Binding the PRC barrel of RimM with an antibody Fv

This site on the PRC barrel domain of Bacillus cytotoxicus ribosome maturation factor RimM mixes aliphatic strand residues with charged side chains and glycine-containing loops. A binder has to cover the greasy surface without stranding the polar groups beside it. Every structure and effect on binding here is a computed estimate, presumably reasonable, and none is measured.

The target: EGEYYYHEVIGCKVVTENGEELGTITEILSPGANDVWVIKRPKGQDLLIPYIDDIVLQVNVEQKQVTIHVMEGL

The starting Fv: VH: QVQLVQSGAEVKKPGASVKVSCKAFGYTFTNYIIHWVRQAPGQGLEWVGWIVPIVGATRYAQKFQGRVTMTRDTSISTAYMELSRLRSDDTAVYYCARSSLYNPQELDSWGQGTMVTVSS VL: DIQMTQSPSSVSASVGDRVTIACQASQYIDKNLNWYQQRPGKAPQLLIYKADSLQSGVPSRFSGSGSGTDFTLTINSLQPEDFATYYCQQYNVYNSTFGGGTKLEIK

The two are predicted to dock like this:
């Protein structure tokens, strides 16, 4: 519950709460404790998403989609 | 304005440890990444690692794995880098620098640097 | 790790000259390259990000170009304050690698 295997999260599409698509999860850093997800964008640098409730709003492994809250600095 | 203020110079003997602090001003500390970069006298820049302060996650350059620890105290907007088992070739200026989570490789603000001298 | 080769190691030029500094990556890095200026005794400052985008506040005489493995920083109409060492930087989210630096000296 609330935990996901590596392969279930890798490949998920990341969207903002406004529906804007940011990219695809390609890797998880620091697995098991303080996960940070690596998002590969179609253009631009890979970006980092800390896996915490304030940022990661919804994880739908069946639909391969994750919804996030965009923090400052974007 | 964005500012990173580091602790003062340190002189250490081989085998000791050093802990350098980096206090952030003028922005929301937990929304950004803190990197550490060092520069030996007369030499170029060498990346040491990063910390993501909101969760405390870290990544270190392989060269430093096992000797460096990066931590933070979010209540005082401060990042720390501790380097153990110091050698003379660890003598360098150590900088902290920040980047956004969304452009994690653009080091857009730097601290003033902390000179760490390791001599017998 | 990706190795970054920066050339020349030093260059002397006159005020008003056009100076070009090169950086080569050991493997394909797309446009994931930044340039930094470090004046003597100071911390580095970000000049160029994403190979060719100017950081806010950087004079337009600075420009970057390149993609893949070969990158250049160009300074048009060199000014006395441009006397500094310039570093390229490549990274991914796991690691960051700087070039060896190019020291620009004013004749």
């Amino acid at each position: 519950e609330g935990e996901y295997y590596y392969h279930e999260v890798i490949g998920c599409k990341v969207v903002t709460e406004n529906g804007e698509e940011l990219g695809t999860i390609t890797e998880i850093l620091s697995p098991g404790a303080n996960d940070v997800w690596v998002i590969k964008r179609p253009k631009g640098q890979d970006l980092l998403i800390p896996y915490i409730d304030d940022i990661v709003l919804q994880v739908n492994v069946e639909q391969k989609q994750v919804t996030i809250h965009v923090m400052e600095g974007l | 304005q964005v500012q990173l203020v580091q602790s003062g110079a340190e002189v250490k003997k081989p085998g000791a440890s050093v802990k350098v602090s980096c206090k952030a001003f003028g922005y929301t500390f937990t929304n950004y990444i803190i990197h550490w970069v060092r520069q030996a006298p007369g030499q170029g820049l060498e990346w040491v690692g990063w910390i993501v302060p909101i969760v405390g996650a870290t990544r270190y350059a392989q060269k430093f794995q096992g000797r460096v620890t990066m931590t933070r105290d979010t209540s005082i907007s401060t990042a720390y880098m501790e380097l153990s088992r110091l050698r003379s070739d660890d003598t360098a200026v150590y900088y902290c620098a920040r980047s956004s989570l969304y452009n994690p490789q653009e080091l857009d603000s730097w601290g003033q640097g902390t000179m760490v001298t390791v001599s017998s | 790790d990706i190795q970054m080769t920066q050339s020349p190691s030093s260059v002397s030029a006159s005020v008003g000259d056009r100076v070009t500094i090169a950086c080569q990556a050991s493997q394909y890095i797309d446009k994931n390259l930044n340039w930094y200026q470090q004046r003597p005794g100071k911390a580095p400052q970000l000049l160029i990000y994403k190979a060719d985008s100017l950081q806010s506040g950087v004079p337009s005489r600075f420009s970057g170009s390149g993609s893949g493995t070969d990158f250049t920083l160009t300074i048009n109409s060199l000014q006395p304050e441009d006397f500094a060492t310039y570093y390229c930087q490549q990274y991914n989210v796991y690691n960051s690698t700087f070039g060896g630096g190019t020291k620009l000296e004013i004749k």

Numbering is sequential along each chain. Binder residues are marked heavy or light, and unmarked residues are the target's. At the start, heavy CDR3 runs along Q45 to P50, heavy CDR2 covers L29, P50 and I52, heavy CDR1 meets E72, and light CDR3 reaches E27 and V38. Each step starts from the parent, the best design so far.

In the first step, heavy N31→S/V52→L/Q105→F probably makes no difference to predicted binding. The serine keeps E72 but loses M71, the leucine settles against P50, and the phenylalanine retains the hydrogen bond to Q45, which needs only its backbone. The parent stays.

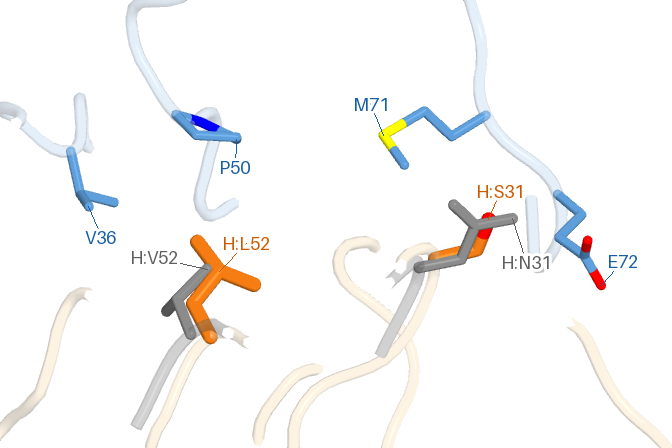
Heavy N31→S/V52→L near target V36, P50, M71 and E72, with old side chains gray, new ones orange and target residues blue. Here and below, any dashes link polar atoms that lie close in one sampled model; the discussion ignores those that don't recur across predictions.

Introduced into the parent, heavy I54→Y/V55→L produces a large predicted loss. The original pair lies against P50, I52 and N34. The variant cannot be placed reliably on the target, so crowding by the larger side chains is only an inference, and neither can be singled out.

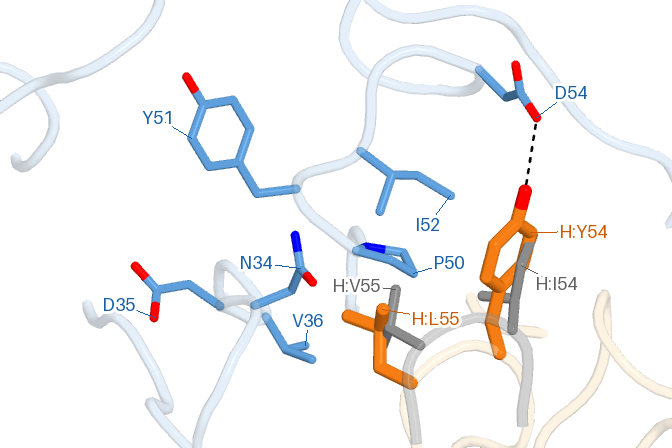
Heavy I54→Y/V55→L with target N34, P50 and I52.

With heavy Y102→R, the binder is expected to hold the target more tightly. Tyrosine lies among L47, V70, M71, G73 and L74. Arginine gives up much of that packing but forms a salt bridge with E20 and a main-chain hydrogen bond with G73. These apparently outweigh having the positive R41 nearby, and this becomes the parent.

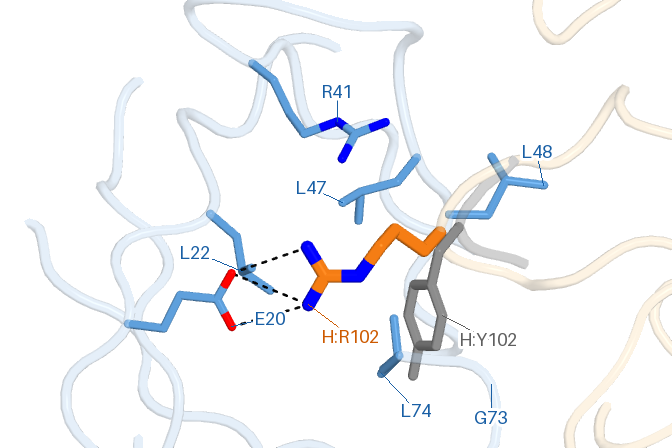
Heavy Y102→R with target E20, R41, L47, G73 and L74.

Heavy T28→R with light V93→G/Y94→Q probably leaves modelled binding unchanged. The threonine's hydrogen bond to E72 goes, as does the light residues' hold on E27, L29, V38, D46 and L48. The contacts do not explain why so much can be spared. The changes are not kept.

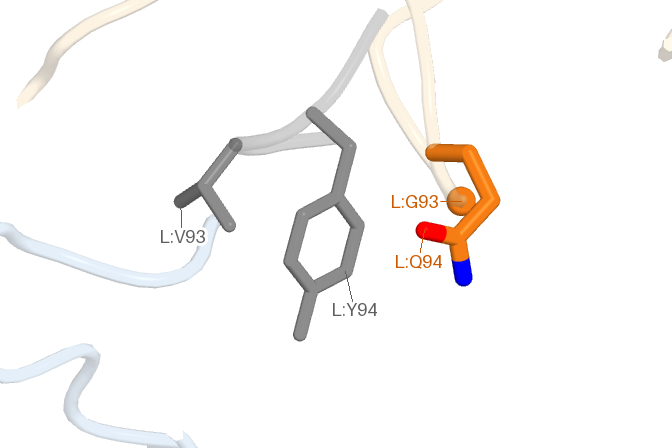
Light V93→G/Y94→Q, with the old binder laid onto the new pose and no target residue near enough to draw.

In the parent, heavy Y27→H/V55→Y/R59→Y causes a large loss in predicted binding. No dependable structure emerges. Of the replaced residues only the valine makes substantial contact, with N34 and P50, so bulk at heavy 55 is again a suspect, though unproven.

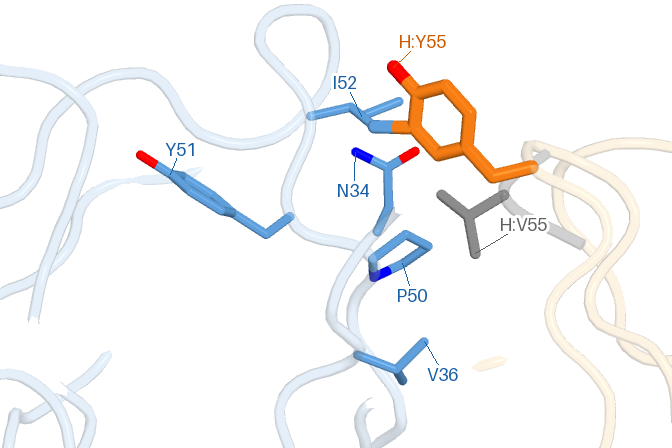
Heavy V55→Y with target N34, V36, P50 and I52.

Carrying heavy Q105→L, the binder is predicted to bind as before. The backbone hydrogen bond to Q45 fades and heavy L101 loses its packing against L48, at no evident cost. Glutamine stays.

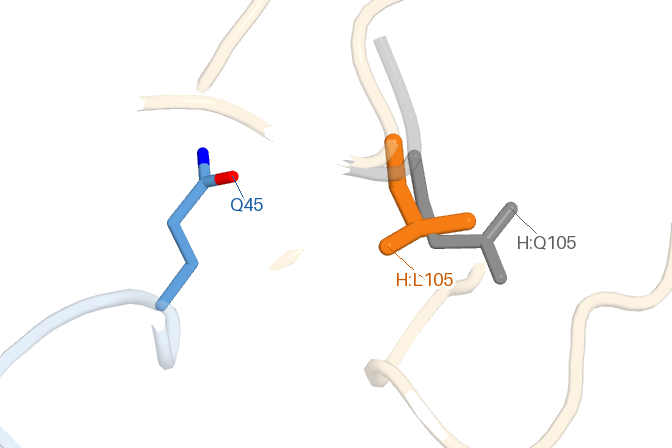
Heavy Q105→L beside target Q45.

Heavy T28→S/I54→D is expected to impair binding severely. The serine still bonds to E72, through its backbone, whereas the aspartate only grazes the P50 and I52 surface that isoleucine covers. A carboxylate is costly to strip of water against hydrocarbon, which makes it the likelier cause.

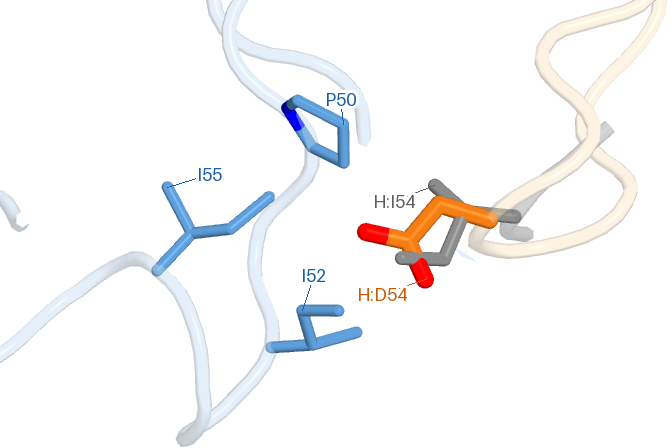
Heavy I54→D with target P50, I52 and I55.

Introduced into the parent, heavy S100→T/E106→D produces a predicted gain and is carried forward. Threonine rests on G73 as serine does, and the shorter acid keeps the hydrogen bond to Q45. Light K50 no longer sits close to the like-charged R41, which may help, although heavy R102 loses its main-chain bond to G73.

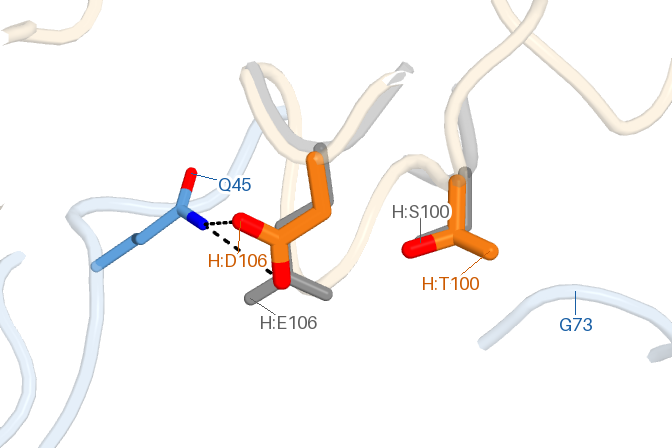
Heavy S100→T/E106→D with target Q45 and G73.

With the reversion heavy R102→Y, the modelled binder holds more loosely. The ring regains L47 and M71, but the E20 salt bridge goes and heavy CDR1 rearranges its bonds to E72. The charge pair again seems worth more than the packing, and arginine stays.

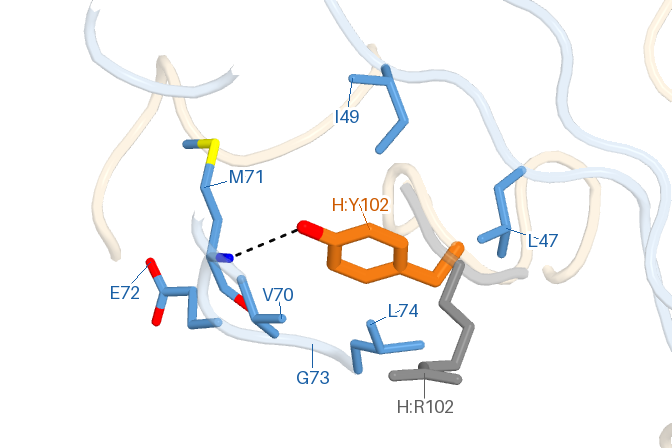
Heavy R102→Y with target L47, M71, G73 and L74.

Heavy Y27→N/T28→K/N103→T is predicted to impair binding. Heavy 27 is marginal to the interface either way, but the lysine loses threonine's hydrogen bond to E72, and heavy 103 loses its bond to R41. Since an earlier step sheds that E72 bond without net harm, the R41 contact looks the more important.

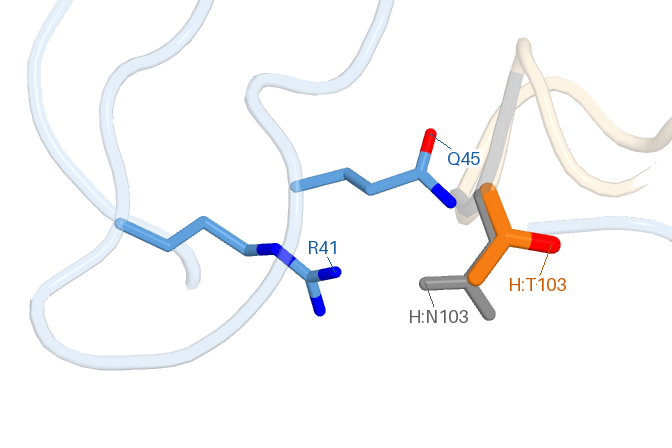
Heavy N103→T with target R41 and Q45.

Put back into the parent, heavy R102→Y/D106→E produces a computed loss. Either acid bonds to Q45, while tyrosine once more trades E20 for packing on L47 and V70 to L74. The tyrosine alone is already unfavorable, so this says little about the acid.

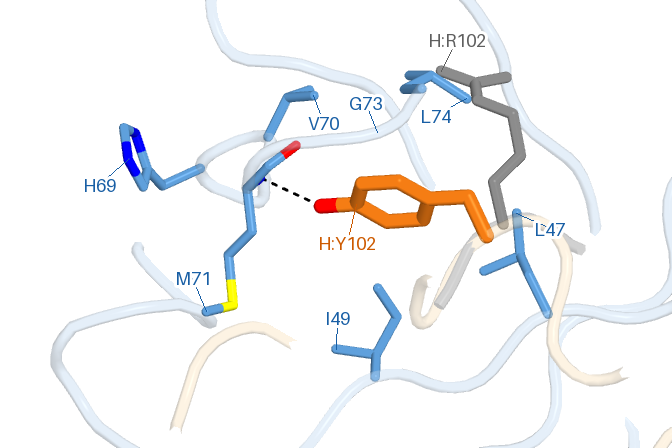
Heavy R102→Y with target L47, V70, M71 and L74.

Once heavy R102→W is made, the binder is expected to bind more loosely. The indole reaches a hydrophobic cluster of L22, L47, I49, I68 and L74, but cannot pair with E20, and heavy Y32 lets go of E72. The added nonpolar contact apparently does not cover those losses.

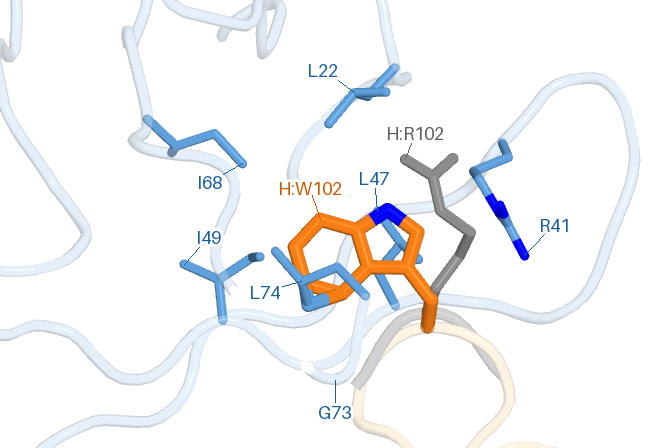
Heavy R102→W with target L22, L47, I49, I68 and L74.

Heavy A57→V/N103→E with light Y94→H improves predicted binding and gives the new parent. Where alanine touches P31, valine lies on L29 and V36, and heavy V52 and R59 join that patch. Glutamate turns the hydrogen bond with R41 into a salt bridge and also bonds to Q45. Histidine keeps the bond to E27 without tyrosine's packing. Both the aliphatic contact and the charge pair are plausible sources of the gain.

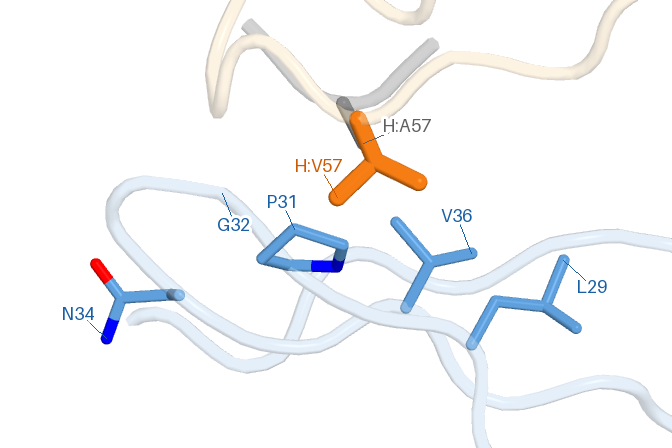
Heavy A57→V with target L29, P31 and V36.

Introduced into this parent, heavy T28→H/E103→G produces a predicted loss. Histidine makes more contact with E72 than threonine does, but glycine forfeits the R41 salt bridge and the Q45 bond, and may loosen the loop. That again suggests R41 needs a partner.

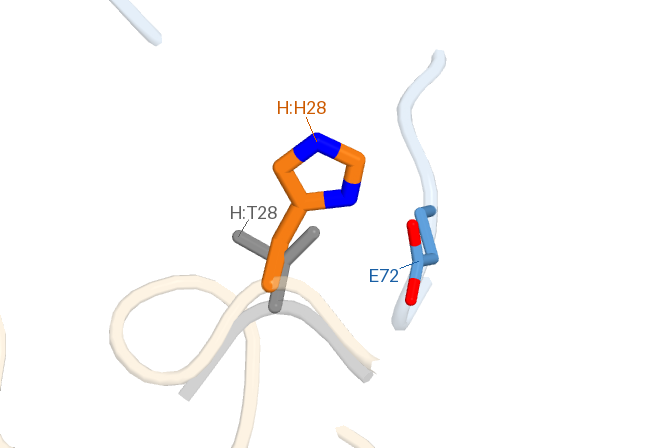
Heavy T28→H beside target E72.

With heavy N31→S/R102→L/P104→A, the binder is modelled as binding far more loosely. Serine loses the bond to the E72 backbone, and leucine swaps the E20 salt bridge for packing. Alanine keeps contact with Q45 and L48, whereas proline lies along that whole stretch and presumably stiffens the loop. The damage cannot be apportioned.

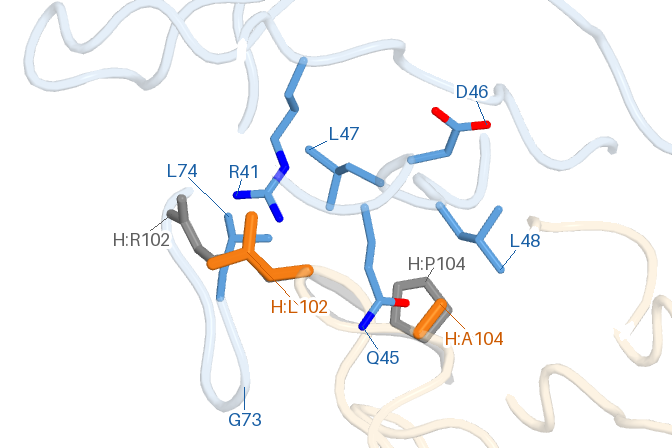
Heavy R102→L/P104→A with target R41, Q45 to L48, and L74.

Heavy T100→S probably makes no difference to predicted binding, and threonine stays. Serine restores a G73 contact that has grown faint in this parent. This hints that heavy D106 supplied the earlier joint gain, though the background has since changed.

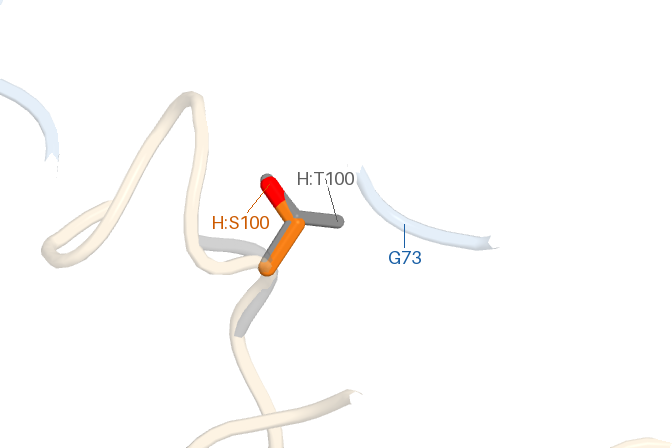
Heavy T100→S beside target G73.

In the parent, heavy L101→V produces a loss in computed binding. Leucine covers L48 and P50 while its main chain bonds to L48 and G73. Valine keeps the L48 bond and touches L74, but loses the rest. The shorter, β-branched side chain seems unable to reach across the strand.

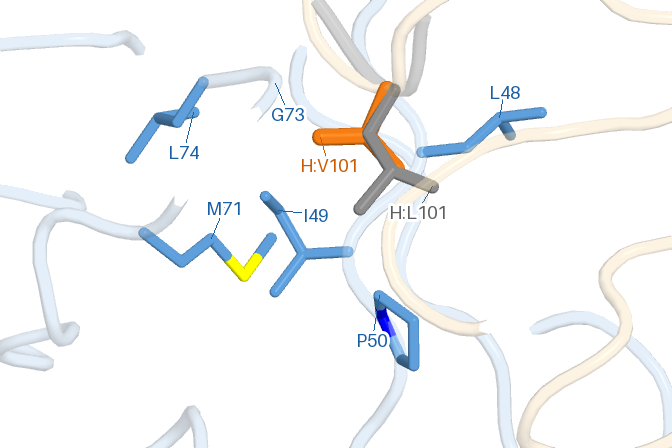
Heavy L101→V with target L48, P50, G73 and L74.

The best design therefore carries heavy A57→V/S100→T/Y102→R/N103→E/E106→D and light Y94→H, and is predicted to bind far better than the start.

Its sequence: VH: QVQLVQSGAEVKKPGASVKVSCKAFGYTFTNYIIHWVRQAPGQGLEWVGWIVPIVGVTRYAQKFQGRVTMTRDTSISTAYMELSRLRSDDTAVYYCARSTLREPQDLDSWGQGTMVTVSS VL: DIQMTQSPSSVSASVGDRVTIACQASQYIDKNLNWYQQRPGKAPQLLIYKADSLQSGVPSRFSGSGSGTDFTLTINSLQPEDFATYYCQQYNVHNSTFGGGTKLEIK

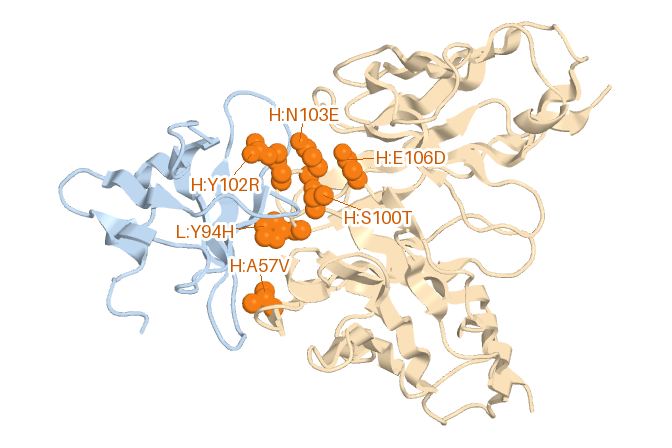
The final complex, with the target pale blue, the binder pale orange and side chains that differ from the start as orange spheres.

The predictions favor a heavy CDR3 that pairs its backbone with L48 and answers the nearby charges. That means leucine at heavy 101 over L48 and P50, and arginine at heavy 102 for E20, both supported by single changes. Combined changes also favor glutamate at heavy 103 for R41, proline at heavy 104 along the strand, and aspartate at heavy 106 for Q45. In heavy CDR2 they favor compact aliphatic residues: isoleucine at 54 and valine at 55 around P50, and valine at 57 on L29 and V36.

Heavy 105 and light 93 and 94 appear tolerant, and heavy 100 takes serine or threonine. The predictions argue against added bulk at heavy 54 and 55, an acid facing P50 and I52, shortening heavy 101, and giving up either salt bridge, even for more extensive packing.